# Side-chain changes in a nanobody against a Naegleria thioredoxin domain

The target was a thioredoxin domain-containing protein from Naegleria: MLRQSSKLIKSVASKNLRITSLQTRFYASATSEHVISIKDDDHFIKHLKETTKPFIIDVYADWCGPCKMLGPILQNVVTEHNGKIELVTINSDNLPDLAGELGVEALPTLFFVQPGGKFVYRHVGFADKSNIQSLVKKHLLEGQ

The starting nanobody, numbered sequentially along its chain: EVQLVESGGGLVQAGGSLRLSCVASGIIDDNDILAWYRQPPGNERDWVATIFAGFPSYADSVKGRFTVSRDNAKNTLYLQMNSLEPEDTATYYCWDYFERIWGQGTLVTVSS

All structures and binding outcomes here were computed rather than measured.

## CDR2 and the target's strands

The first variant changed F to Y at position 52 and Y to K at position 58, and it came out behind the starting design in the prediction. In the binder's CDR2, F52 had rested on the target's hydrophobic L102, F111 and F119, while Y58 had only grazed target E105. The variant could not be placed reliably on the target, and neither mutation could be blamed alone. The starting design remained the running best.

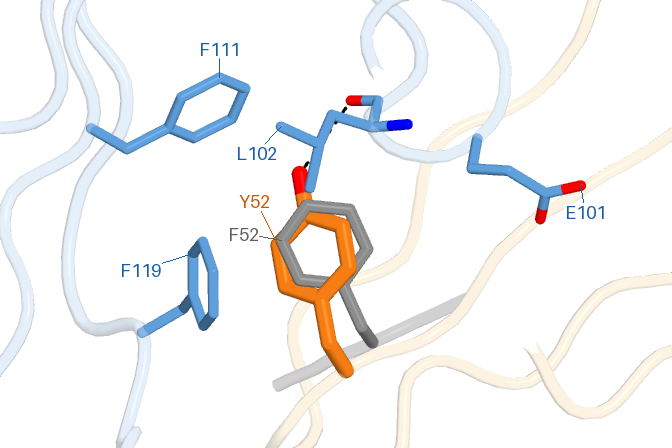
F to Y at position 52, with the old side chain in gray, the new one in orange and target E101, L102, F111 and F119 in blue. These views use one predicted model apiece and draw its polar contacts as dashes; a bond that most other predictions lack is treated as absent in the text.

With F to Y at position 55, predicted binding was essentially unchanged. The binder's F55 had leaned on target R122. Tyrosine kept that contact, added one with target Y121 and hydrogen-bonded to the backbone of the strand from V120 to R122. Polar groups give up water to form such bonds, which may explain why they brought no net gain. The mutation was not kept.

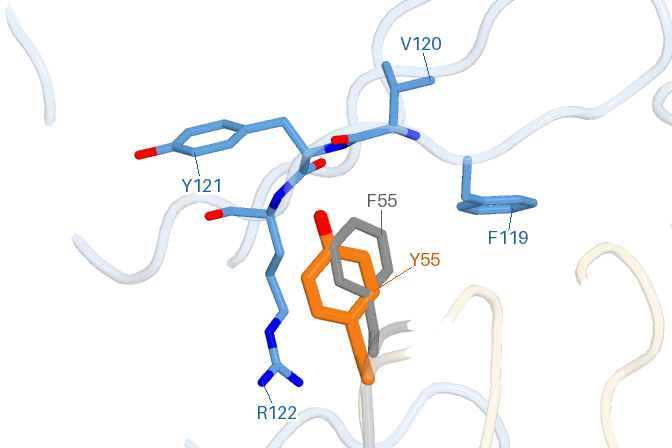
F to Y at position 55, beside target F119, V120, Y121 and R122.

## CDR1, CDR3 and a target helix

Combining D to E at position 30 with F to Y at position 98 sent computed binding sharply up. Binder residue 30, in CDR1, made no lasting contact in either form. In CDR3, F98 had touched target L48, and Y98 reached both L48 and K49 on the same helix. Tyrosine can suit a border between hydrophobic and charged surface, but the credit belonged to the pair, and binder T50 also gained a hydrogen bond to the backbone of target E101. Both mutations entered the running best.

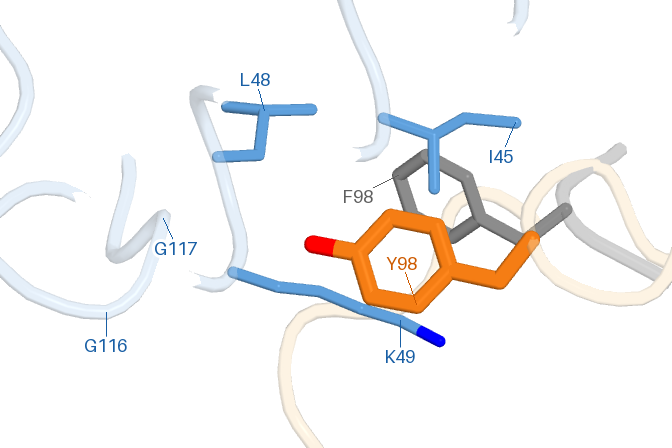
F to Y at position 98, with target I45, L48, K49, G116 and G117.

## Around the hydrophobic patch

Predicted affinity was far lower after F to A at position 52 and S to K at position 57. Alanine removed the ring that had covered target L102, F111 and F119. Lysine put a positive charge where serine had touched target G103 and hydrogen-bonded to the positive R122. Either change could plausibly hurt, but no dependable model of the complex emerged, and both were dropped.

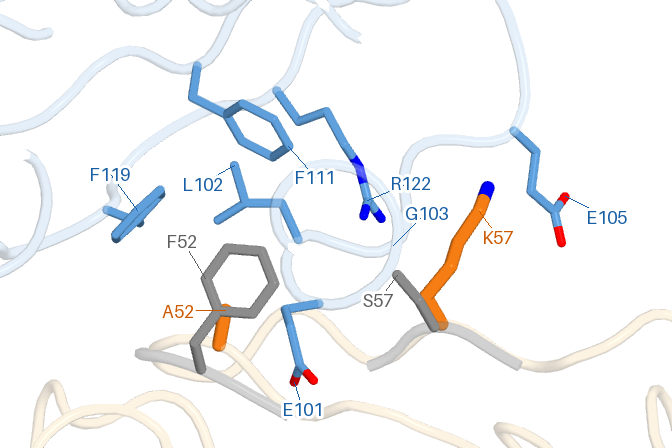
F to A at position 52 and S to K at position 57, among target L102, G103, F111, F119 and R122.

S to A at position 57 improved predicted binding. Alanine gave up serine's hydrogen bond to target R122 and its contact with G103, and merely brushed the arginine. Nearby, binder A53 shifted from target F119 to K118, and binder F55 reached target F111. The serine's bond was apparently dispensable, and a small nonpolar residue may have let CDR2 settle more favorably. This variant became the running best.

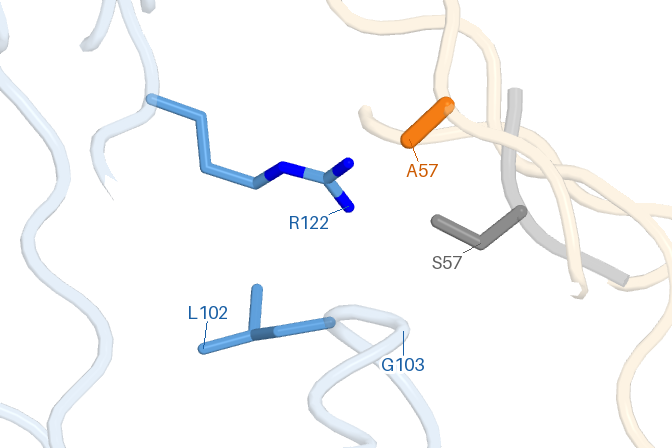
S to A at position 57, near target L102, G103 and R122.

The predicted effect of A to S at position 53 was positive. Alanine had lain against target K118, whereas serine touched both K118 and F119 and hydrogen-bonded to the F119 backbone. A small polar residue probably suited this close approach to the strand. The binder's Y37, W47 and T50 also gained contacts with target E101. The mutation was carried forward.

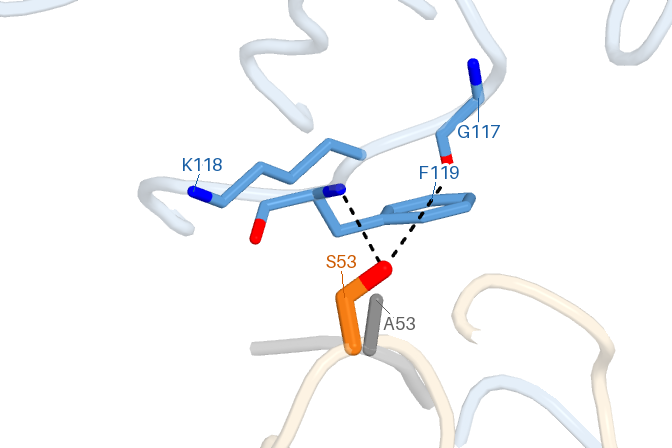
A to S at position 53, with the old binder laid onto the new pose beside target G117, K118 and F119.

I to V at position 33 came out far behind the running best in the prediction. This CDR1 isoleucine had only skimmed target F44, L48, L102 and F119, and valine skimmed I45 and L48. The nanobody shifted, and its T50 lost hold of target E101. Although its direct contacts were faint, isoleucine may have filled space that kept the binder seated, and it was retained.

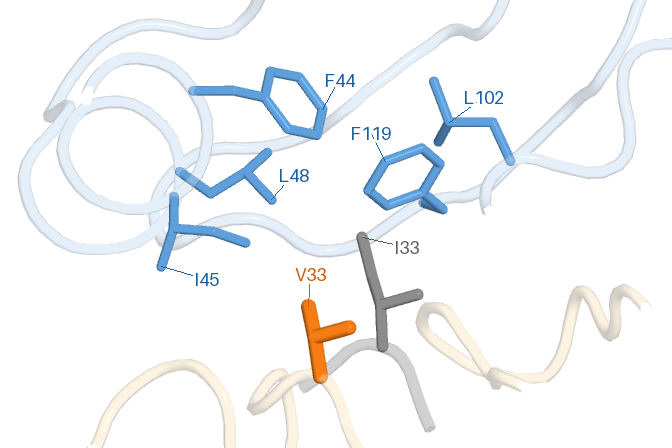
I to V at position 33, facing target F44, I45, L48, L102 and F119.

F to Y at position 52, this time alone, left computed binding about level. The ring still covered target L102, F111 and F119, and the residue added a hydrogen bond to the L102 backbone, so the aromatic packing seemed to be what counted. This cast suspicion on the lysine at binder position 58 in the first variant, though the surrounding sequence had since changed. The running best kept F52.

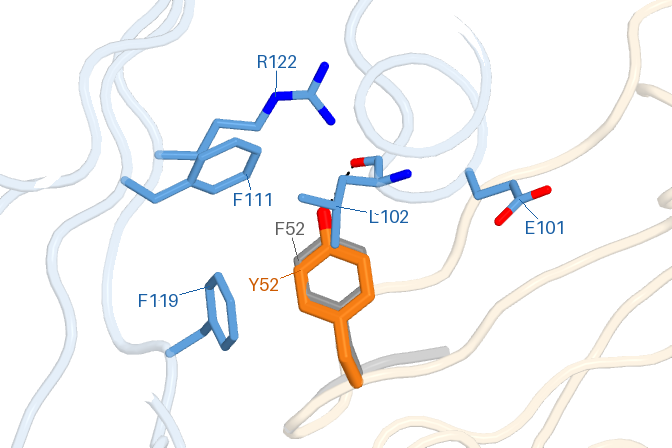
F to Y at position 52, against target E101, L102, F111, F119 and R122.

## The acidic helix face and the turn at target G116

Changing R to T at position 100 greatly reduced predicted binding. The CDR3 arginine had formed a salt bridge with target D42 and lain along I45. Threonine has neither the charge nor the reach to do the same, a likely cause of the loss, although the variant's placement was too uncertain to show its contacts. Arginine stayed.

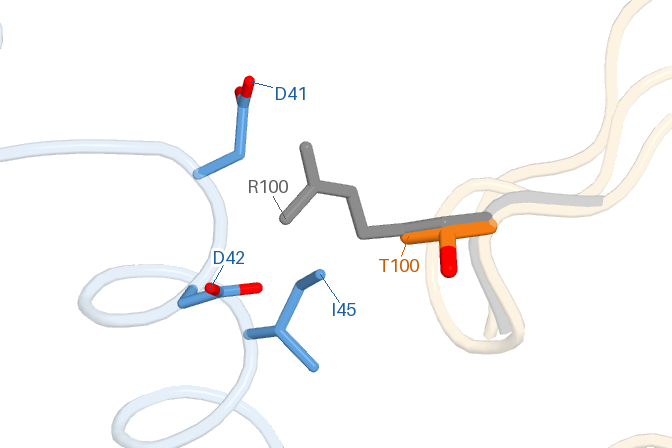
R to T at position 100, with the variant laid onto the earlier design's pose near target D41, D42 and I45.

A variant with N to P at position 31 and Y to H at position 97 had much lower predicted affinity. Binder N31 had hydrogen-bonded to the backbone of target G116 and touched G117 and K118. Proline, which cannot donate a hydrogen bond, touched target L48 and G117. At binder position 97, histidine kept the bond to target D41 and added one to E101, but lost tyrosine's packing against R3, F44 and L98. Either loss could have mattered, and neither mutation was kept.

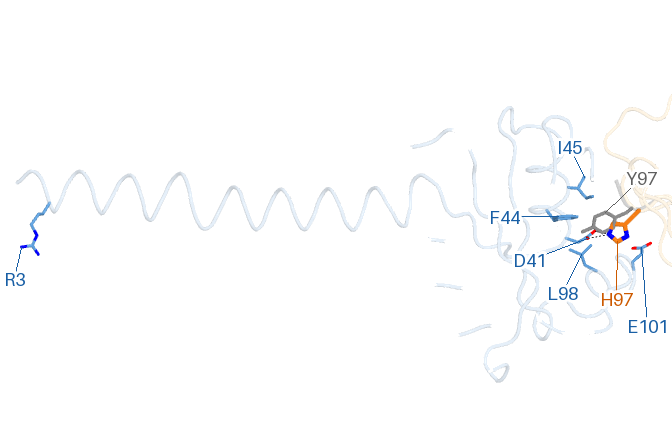
Y to H at position 97, among target R3, D41, F44, I45, L98 and E101.

For N to Q at position 31 together with A to Q at position 57, the predicted effect was strongly negative. The binder's longer Q31 lost the backbone bond to target G116 and hardly met that turn. Its Q57 gained packing and a hydrogen bond with target R122, but framework residues Y37 and W47 came away from target E101. The new bond evidently did not offset the other changes, and the running best stood.

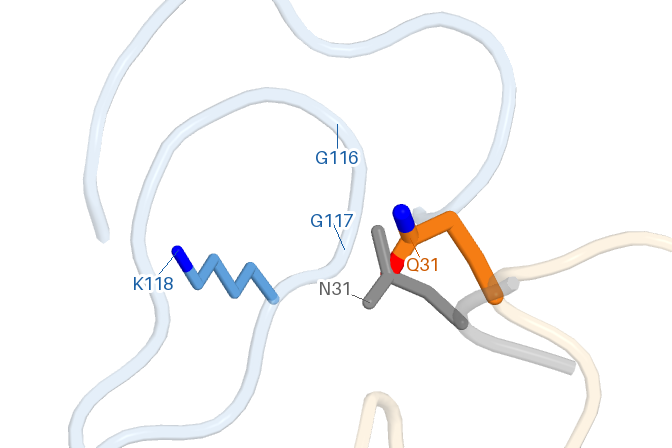
N to Q at position 31, next to target G116, G117 and K118.

Computed binding went down with Y to F at position 97, which removed only a hydroxyl. Phenylalanine still lay against target F44, I45 and L98 and also touched E101, but the hydrogen bond to D41 and the contact with R3 were gone. The site appeared to favor both a broad ring and a donor for D41: histidine had kept the bond, phenylalanine most of the packing, and tyrosine both. Tyrosine was retained.

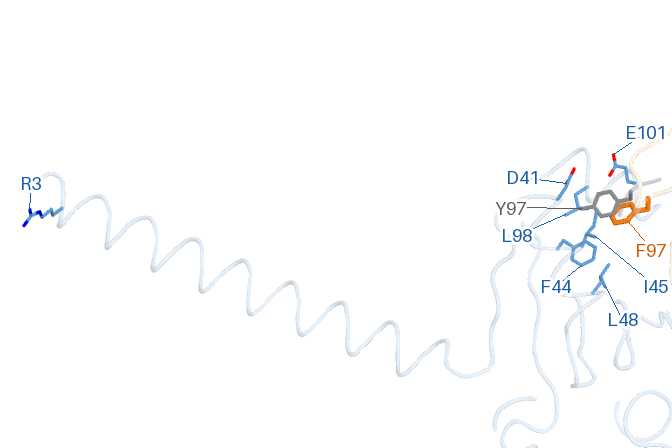
Y to F at position 97, with target R3, D41, F44, I45, L98 and E101.

## CDR1 and the CDR3 aromatics

Mutating I to N at position 33 and W to H at position 95 put the variant far behind in the prediction. Binder W95 had rested against target R3 and hydrogen-bonded to E101, while binder I33 had sat at the fringe of the hydrophobic patch. Both replacements reduced nonpolar surface, but no trustworthy bound structure was obtained, and their effects could not be separated. Both were discarded.

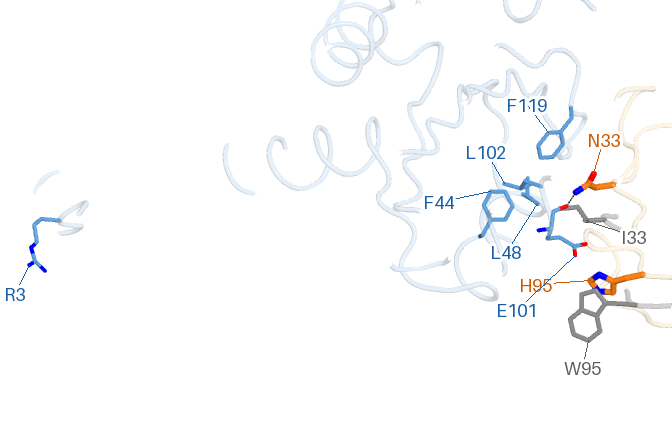
I to N at position 33 and W to H at position 95, near target R3, F44, L48, E101, L102 and F119.

E to D at position 30 and Y to F at position 98 restored two starting residues, and predicted affinity fell steeply. Binder residue 30 again had no stable partner, and F98 touched target I45, L48 and K49 just as Y98 had, so the contacts did not explain the drop. The result supported the earlier gain without showing which mutation produced it. E30 and Y98 stayed in the running best.

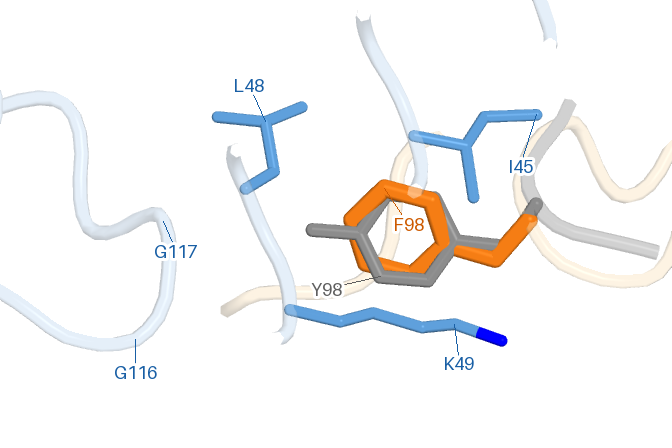
Y to F at position 98, beside target I45, L48, K49, G116 and G117.

## CDR2 between target E101 and F119

T to R at position 50 caused a large drop in computed binding. Threonine had touched target E101 and bonded to its backbone. Arginine did the same and added a salt bridge to E101, a backbone bond to target G100 and contact with L102. However, the binder's Y37 and W47 lost their packing against E101, suggesting that the long side chain crowded a site already well served by its neighbors. It was not adopted.

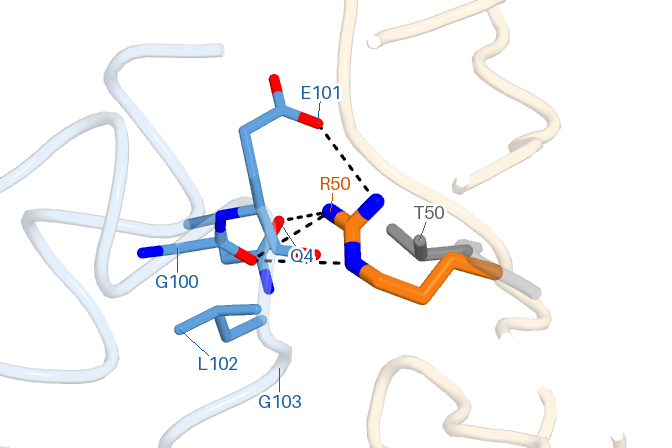
T to R at position 50, with target Q4, G100, E101, L102 and G103.

Predicted affinity stayed about the same with F to W at position 52. The larger ring still covered target L102, F111 and F119, extended to L48 and V113, and bonded to the G117 backbone. The nanobody moved, however, and its N31 lost the bond to target G116. Gains and losses may have cancelled, and phenylalanine remained.

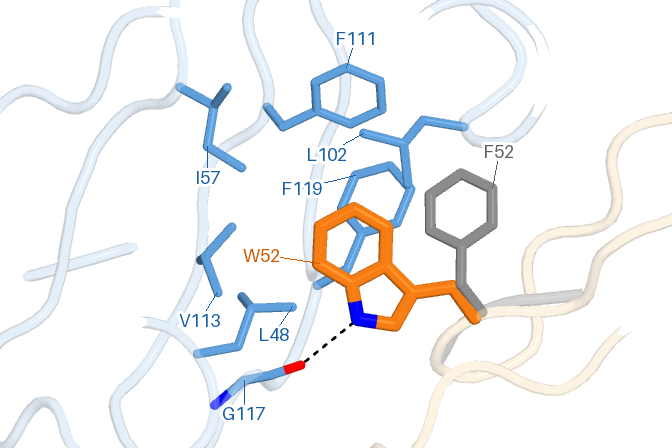
F to W at position 52, among target L48, L102, F111, V113, G117 and F119.

With S to M at position 53, predicted binding was much reduced. Methionine still touched target F119 but lost serine's hydrogen bond to its backbone and the contact with K118. Like the earlier comparison with alanine, this pointed to a preference for a short side chain able to hydrogen-bond. Serine was kept.

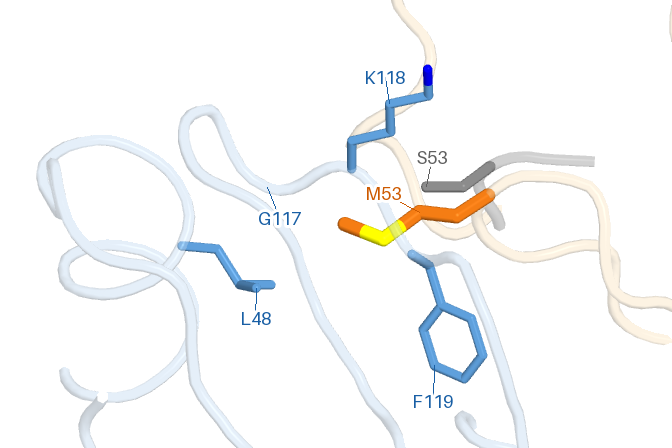
S to M at position 53, near target L48, G117, K118 and F119.

## The interface as a whole

The best design overall carried D to E at position 30, A to S at position 53, S to A at position 57 and F to Y at position 98. Its interface was modelled with confidence, and its predicted binding was far better than that of the starting nanobody.

Its sequence was: EVQLVESGGGLVQAGGSLRLSCVASGIIDENDILAWYRQPPGNERDWVATIFSGFPAYADSVKGRFTVSRDNAKNTLYLQMNSLEPEDTATYYCWDYYERIWGQGTLVTVSS

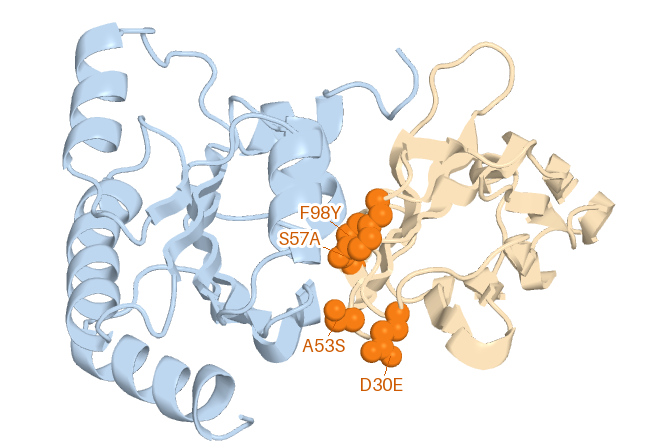
The whole final complex, with the target in pale blue, the binder in pale orange and the side chains that differ from the start as orange spheres.

In CDR2, the predictions favored an aromatic ring at binder position 52 over target L102, F111 and F119, with F, Y and W about equal. They favored serine at 53 against the target's F119 backbone and alanine at 57, and accepted F or Y at 55. A compact T50 suited target E101, which the binder's Y37, W47 and W95 also surrounded.

Along the target helix from D41 to K49, the predictions favored tyrosine at binder position 97, for both its ring and its hydroxyl, and arginine at 100 near the acidic residues. Binder E30 and Y98 were favored as a pair. In CDR1, isoleucine was preferred at 33 despite its light contacts, and N31 held the turn at target G116, though it was never mutated alone.

The changes to avoid, by these predictions, were long side chains at binder positions 50 and 53, and possibly 57, shorter ones at 33 and 100, and loss of the hydroxyl at 97. Extra hydrogen bonds or a new salt bridge did not reliably raise computed binding, particularly when neighboring contacts were lost in exchange.